# Shaping a nanobody against an immunity 52 family protein

The nanobody covered a largely nonpolar surface of an immunity 52 family protein from Cystobacterineae, made up of helical side chains, a little of a strand and neighboring proline-rich loops. Every structure and binding outcome here was computed, not measured.

Target sequence: MTPRPGWLPNSCLLYPPEEPPVAARLLRAPPLASILRAMVRAWEPEWSIATSHEHRDSVTASGEAGTFVGWLAYFSHGRGAQPPLPPSVQLESVEDLGTLVLLTPERFTLANPTHVELAREVSERLSQAGLLSPLLPGSS

Starting nanobody (VHH): QVQLQESGGGLVQAGGSLRLSCVASGRIDDSWMPVWFRQAPGKERKFVAAIYRGRINYAESVKGRFTISRDNAKNTVHLQMNSLKPEDTAVYYCHSIDMDTLEDYWGKGTQVTVSS

Residues are numbered sequentially along each chain, not by an antibody scheme. A script chose the substitutions, all in the binder, and each variant was compared with the template, the best design up to that point.

## CDR2 and the flanks of CDR3

The first variant combined I56V and N57V in CDR2 with T101E and E103Y in CDR3. Asn57 had hydrogen-bonded to the backbone of target Ala42 and rested against target Trp43, while the other three made only glancing contacts. Computed binding went down sharply, and no reliable pose emerged. Valine's side chain cannot form hydrogen bonds, which offers one possible cause.

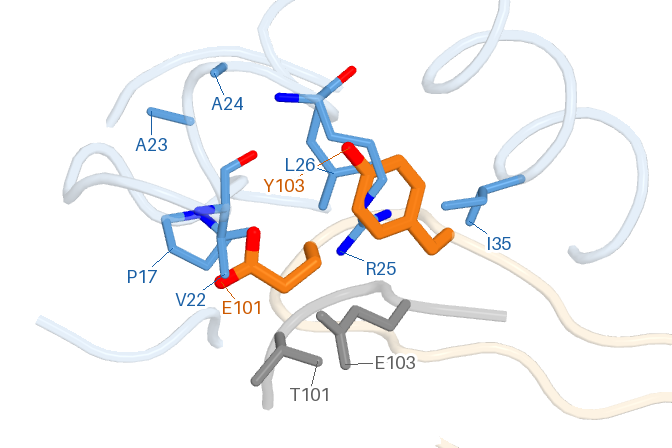
E103Y and T101E near target Pro17, Val22, Arg25 and Leu26, overlaid on the template's pose, with old side chains gray, new ones orange and target residues blue. In every panel, a dashed line is a polar contact in that particular model; some don't hold up in repeat predictions, and the text doesn't count them.

Next came M33Y, Y52F and R55L. Met33 in CDR1 had lain against target Met39 and Trp43; in CDR2, Arg55 had leaned on Trp43 and Tyr52 had grazed it. The set was predicted to be strongly deleterious, leaving the placement uncertain. A rigid tyrosine may not fit where flexible methionine did.

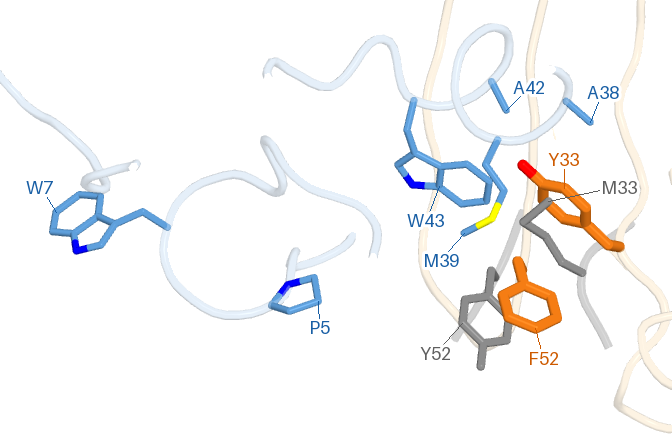
M33Y and Y52F near target Ala38, Met39 and Trp43.

I56T, I97A and D100A followed. Ile97 in CDR3 had pressed on target Ile35, whereas Ile56 and Asp100 had only brushed target Trp43 and Pro17, respectively. Predicted affinity was higher, and this variant became the template. All three positions kept their contacts, and other CDR3 residues gained some: Met99 reached target Ile35, Leu102 met target Leu32, and Asp104 hydrogen-bonded to target Ser34. The smaller Ala97 may have let the loop settle closer to the helix, though it was not tested alone.

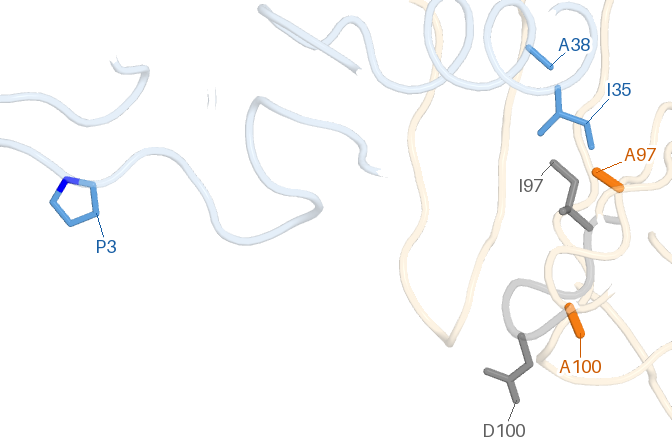
I97A and D100A with target Pro3, Ile35 and Ala38.

Another variant carried W32L, N57E and A97I. Trp32 in CDR1 had no steady partner, Asn57 held target Ala42 and Trp43, and Ala97 sat on target Ile35. Computed binding fell steeply, with no trustworthy pose. Glutamate cannot donate a hydrogen bond to a backbone carbonyl as asparagine can, and isoleucine restored bulk at 97; either could have mattered.

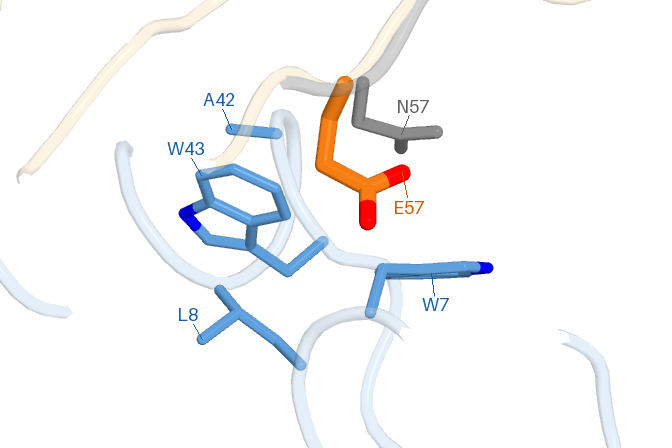
N57E beside target Ala42 and Trp43, overlaid on the template's pose.

## The center of CDR3 and its neighbors

P34H, R53D and M99F were tried together. Binder Pro34 and Arg53 had no lasting target contact, while Met99 lay on target Ile35 and Met39. Computed binding went up, and all three were carried forward. Phe99 kept both partners and added target Pro5 and Leu14, suggesting that its ring filled this nonpolar patch more fully. His34 and Asp53 made no steady contact, but indirect contributions could not be excluded.

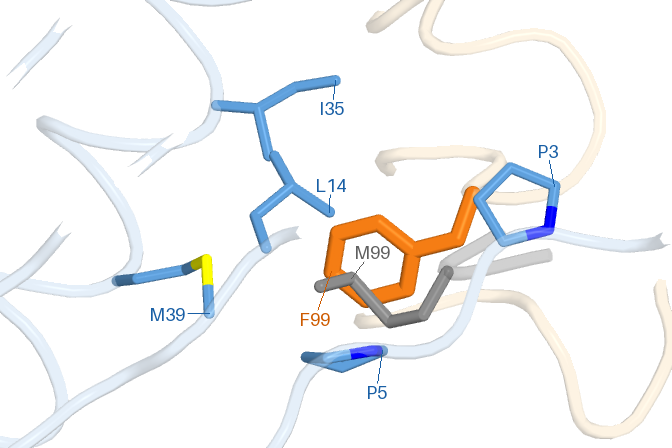
M99F among target Pro5, Leu14, Ile35 and Met39.

The next set was R55S, A97I and A100D. In this template Arg55 rested on target Trp7, Ala97 on target Ile35, and Ala100 skimmed target Thr2 and Pro3. Predicted affinity was much lower. Ser55 lay against target Trp43, Asp100 had no steady partner, and binder Ala50 and Leu102 picked up target Ala42 and Pro17, respectively. Ile97 still touched Ile35, but Phe99 no longer did, so the larger side chain may have displaced its neighbor.

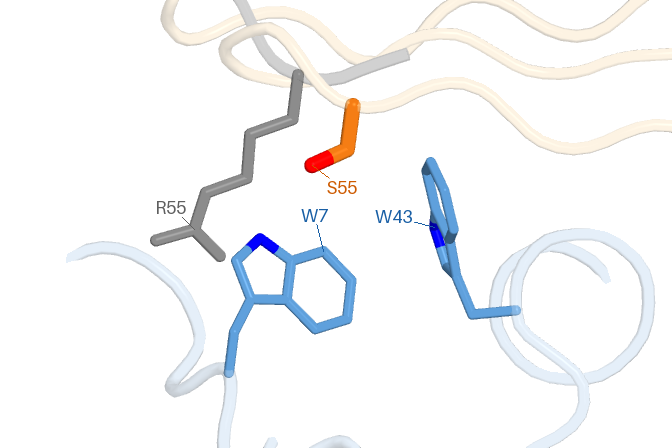
R55S with target Trp7 and Trp43.

D30R, A50S and D104N changed one residue in each CDR. Asp30 had grazed target Arg4, Ala50 had sat on target Trp43, and Asp104 had bonded to target Ser34 while touching Ile35. The combination was predicted to be highly deleterious and gave no dependable pose. Neutral asparagine may accept the serine's hydrogen bond less well than aspartate, and Ser50 brought a hydroxyl to a nonpolar contact.

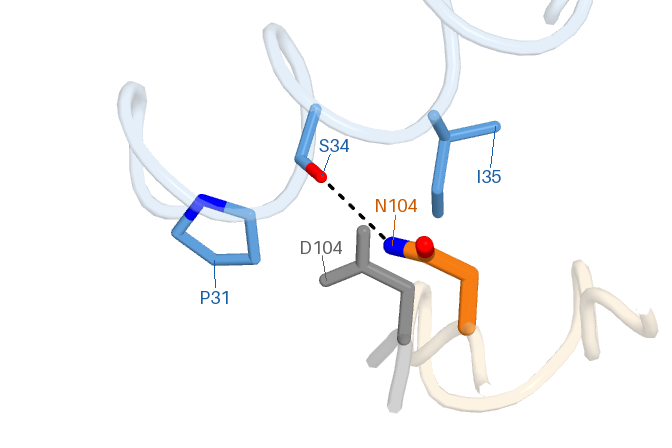
D104N near target Pro31, Ser34 and Ile35.

M33Y, G54T, A97I and F99G came next. Met33 had touched target Ala38, Met39 and Trp43, and Gly54 nothing consistently; Ala97 and Phe99 shared target Ile35, with Phe99 also covering Pro5, Leu14 and Met39. Computed binding dropped far below the template's, and the complex could not be modelled with confidence. Removing the ring probably left a gap, while positions 33 and 97 risked crowding.

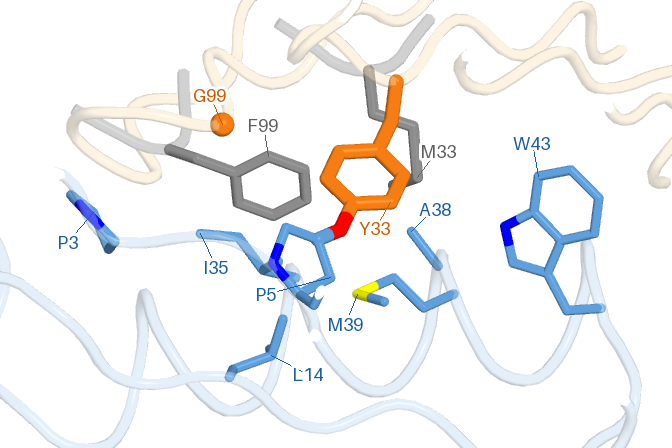
M33Y and F99G around target Leu14, Ile35, Met39 and Trp43.

## Around target Trp43 and the proline-rich loops

A50V, Y52L and N57Q all lay in CDR2. Each original residue had touched target Trp43, with Tyr52 also on target Pro5 and Asn57 bonded to target Ala42. Predicted affinity was lower. Val50 added Ala42, Leu52 moved to target Trp7, and binder Met33 lost target Ala38. Gln57 stayed on Trp43 but lacked the backbone hydrogen bond, perhaps because its extra methylene misplaced the amide.

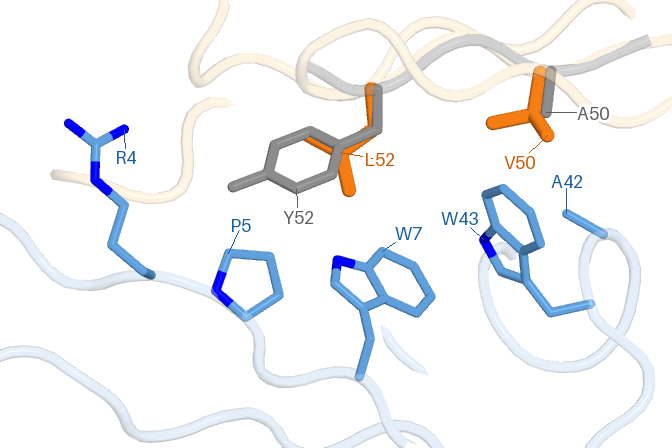
Y52L and A50V with target Pro5, Trp7, Ala42 and Trp43.

Then came S31T, Y52N, R55Y and L102W. Ser31 had brushed target Arg4, Tyr52 had lain on target Pro5 and Trp43, and Arg55 on target Trp7. Leu102 had touched target Pro3, Leu14, Pro16, Leu27 and Leu32. The set was predicted to be beneficial and became the template. Trp102 gave up Pro3 but added target Tyr15 and Pro17, plausibly because a broad indole suits a floor of prolines and leucines. Tyr55 took over Pro5, Asn52 only grazed Trp43, and Thr31 had no steady contact.

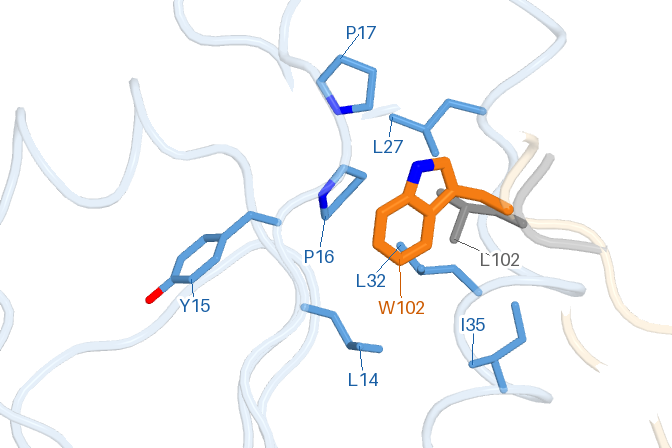
L102W among target Leu14, Tyr15, Pro16, Pro17, Leu27 and Leu32.

A50G, W102V and E103P followed. Ala50 had rested on target Trp43 and Trp102 on the proline and leucine patch, while Glu103 formed a salt bridge with target Arg28 and touched Pro31. Computed binding went down heavily, without a credible pose. Valine could hardly cover the indole's area, and proline would remove the charge pair and constrain the loop.

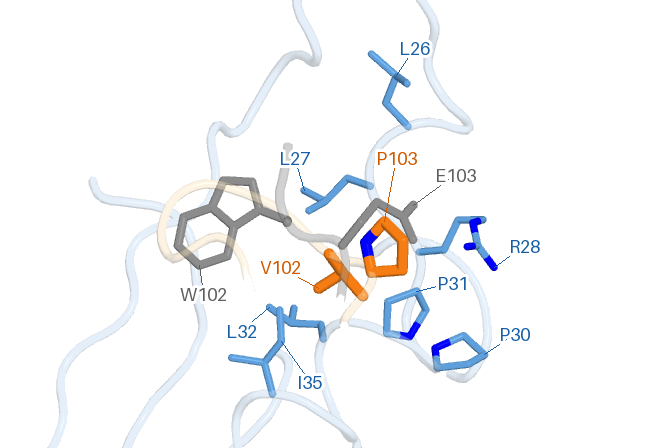
W102V and E103P near target Leu27, Arg28, Pro31 and Leu32, overlaid on the template's pose.

## Along the helix at target Ile35

H95M, A97F and F99V altered CDR3 alone. His95 had skimmed target Ser34 and Ala38, Ala97 had sat on target Ile35, and Phe99 had spanned target Leu14, Ile35 and Met39. Predicted affinity was far lower, and no pose was convincing. Moving the ring from 99 to 97 may have overfilled one spot and emptied the other.

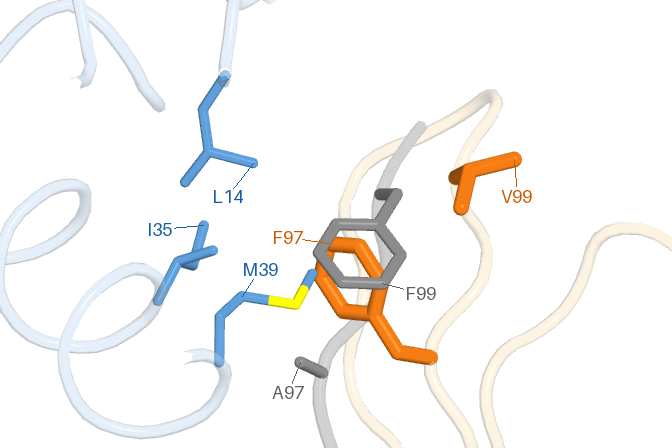
F99V and A97F with target Leu14, Ile35 and Met39.

M33I, F99Y and D104N were chemically conservative. Met33 had touched target Ala38 and Met39, Phe99 its three nonpolar partners, and Asp104 target Ser34 and Ile35. Together they were predicted to be severely deleterious, with the binding mode unresolved. A branched side chain at 33, a hydroxyl in a greasy site and a lost charge were all plausible causes.

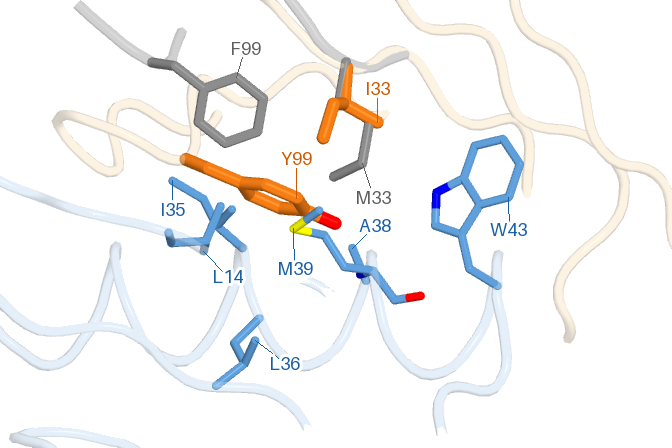
F99Y and M33I near target Leu14, Ile35, Ala38 and Met39, overlaid on the template's pose.

## CDR2 and CDR3 across the site

Y55F, N57Y and D104T replaced the residue on target Pro5 and those hydrogen-bonded to target Ala42 and Ser34, respectively. Computed binding fell a long way, and no firm placement was found. Phenylalanine kept a ring at 55, so disruption of the two polar anchors seemed the likelier explanation.

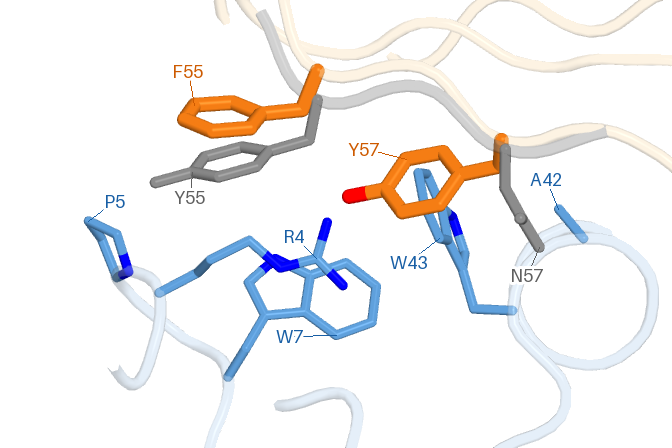
N57Y and Y55F near target Pro5, Ala42 and Trp43, overlaid on the template's pose.

In the variant with A50V, N52S and Y55R, the outgoing Ala50 had sat on target Trp43, Asn52 had grazed it, and Tyr55 had lain on target Pro5. The change was predicted to be about neutral, and the template was kept. Val50 added target Ala42, Ser52 had no steady contact, Arg55 merely brushed Trp43, and binder Met33 lost target Ala38. These positions apparently had some latitude, although gains and losses may have cancelled.

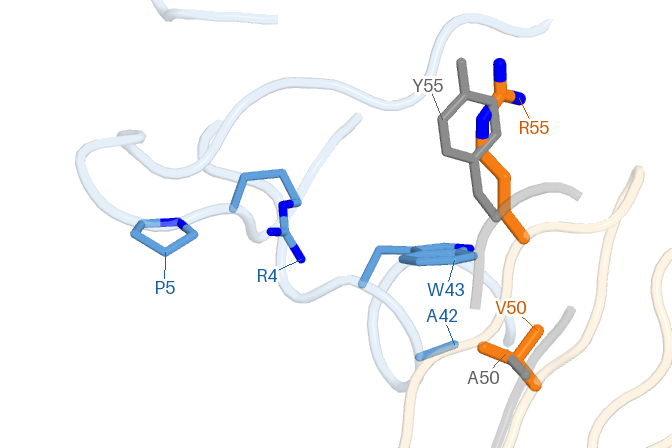
Y55R and A50V with target Pro5, Ala42 and Trp43.

N57S, F99S, T101V and D104S introduced three serines and a valine. Asn57 and Asp104 had bonded to target Ala42 and Ser34, Phe99 had covered target Leu14, Ile35 and Met39, and Thr101 had just reached target Leu26. Predicted affinity was greatly reduced, and the pose was unreliable. Serine was probably too short to preserve the hydrogen bonds and too small and polar to replace the ring.

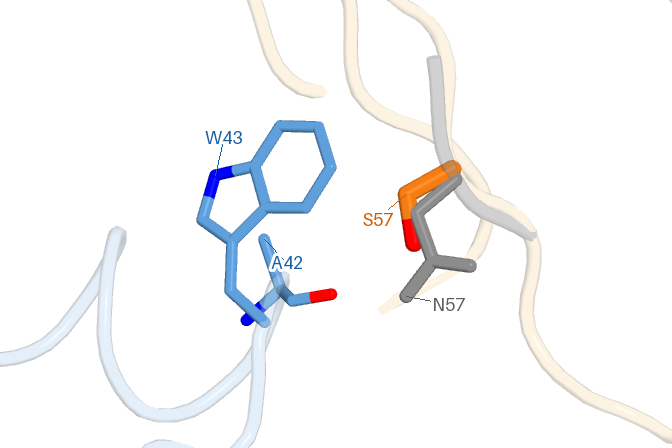
N57S beside target Ala42 and Trp43, overlaid on the template's pose.

Y55K, F99M and W102L exchanged three aromatics: Tyr55 on target Pro5, Phe99 on target Leu14, Ile35 and Met39, and Trp102 across the proline and leucine patch. Computed binding went down. Lys55 only skimmed target Trp43, Met99 lost Leu14, and Leu102 touched just target Pro16, Leu32 and Ile35; binder Met33 also lost target Ala38. Since giving up Tyr55 had been tolerated in another variant, thinner CDR3 packing was the likelier cause.

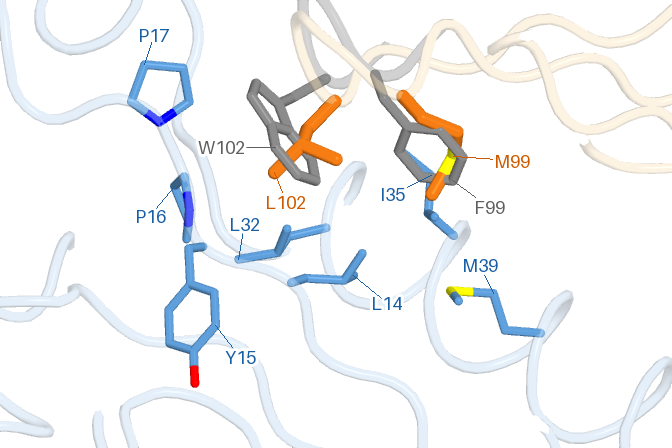
W102L and F99M with target Leu14, Pro16, Pro17, Leu32, Ile35 and Met39.

## What the target asks of a binder

The best design carried S31T, P34H, Y52N, R53D, R55Y, I56T, I97A, M99F, D100A and L102W. Its predicted affinity was far higher than that of the starting nanobody, and its interface was modelled with confidence.

Final sequence: QVQLQESGGGLVQAGGSLRLSCVASGRIDDTWMHVWFRQAPGKERKFVAAINDGYTNYAESVKGRFTISRDNAKNTVHLQMNSLKPEDTAVYYCHSADFATWEDYWGKGTQVTVSS

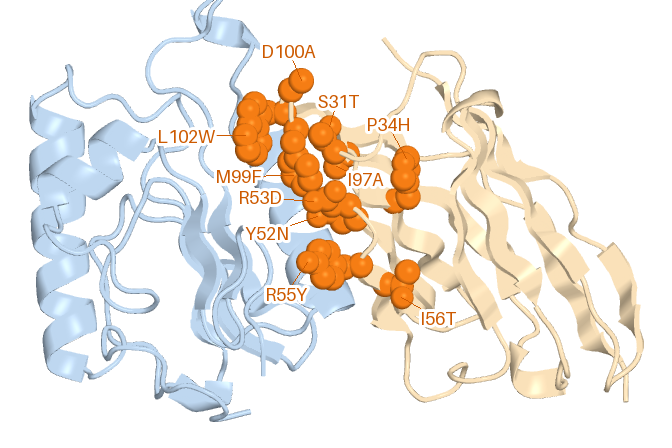
The final complex, with the target pale blue, the binder pale orange and side chains that differ from the start as orange spheres.

Because substitutions came in groups, individual roles remain inferences. The predictions favored a small residue at binder position 97 against target Ile35, flanked along CDR3 by large aromatics: Phe99 over target Leu14, Ile35 and Met39, and Trp102 over target residues 14 to 17, Leu27 and Leu32.

They also favored keeping three polar anchors in the binder: Asn57 to the backbone of target Ala42, Asp104 to target Ser34, and Glu103 to target Arg28. Flexible Met33 lay on target Ala38 and Met39, while framework Phe37, Arg45 and Phe47 met the helix around target Arg41. Binder position 50 appeared to suit alanine or valine against target Trp43, and positions 52 and 55 allowed some variety.

The predictions argued against bulk at binder position 97, smaller or more polar residues at 99, a smaller residue at 102, and tyrosine or isoleucine at 33. Every variant that replaced Asn57, Glu103 or Asp104 had lower predicted affinity, even when the replacement was a close chemical relative.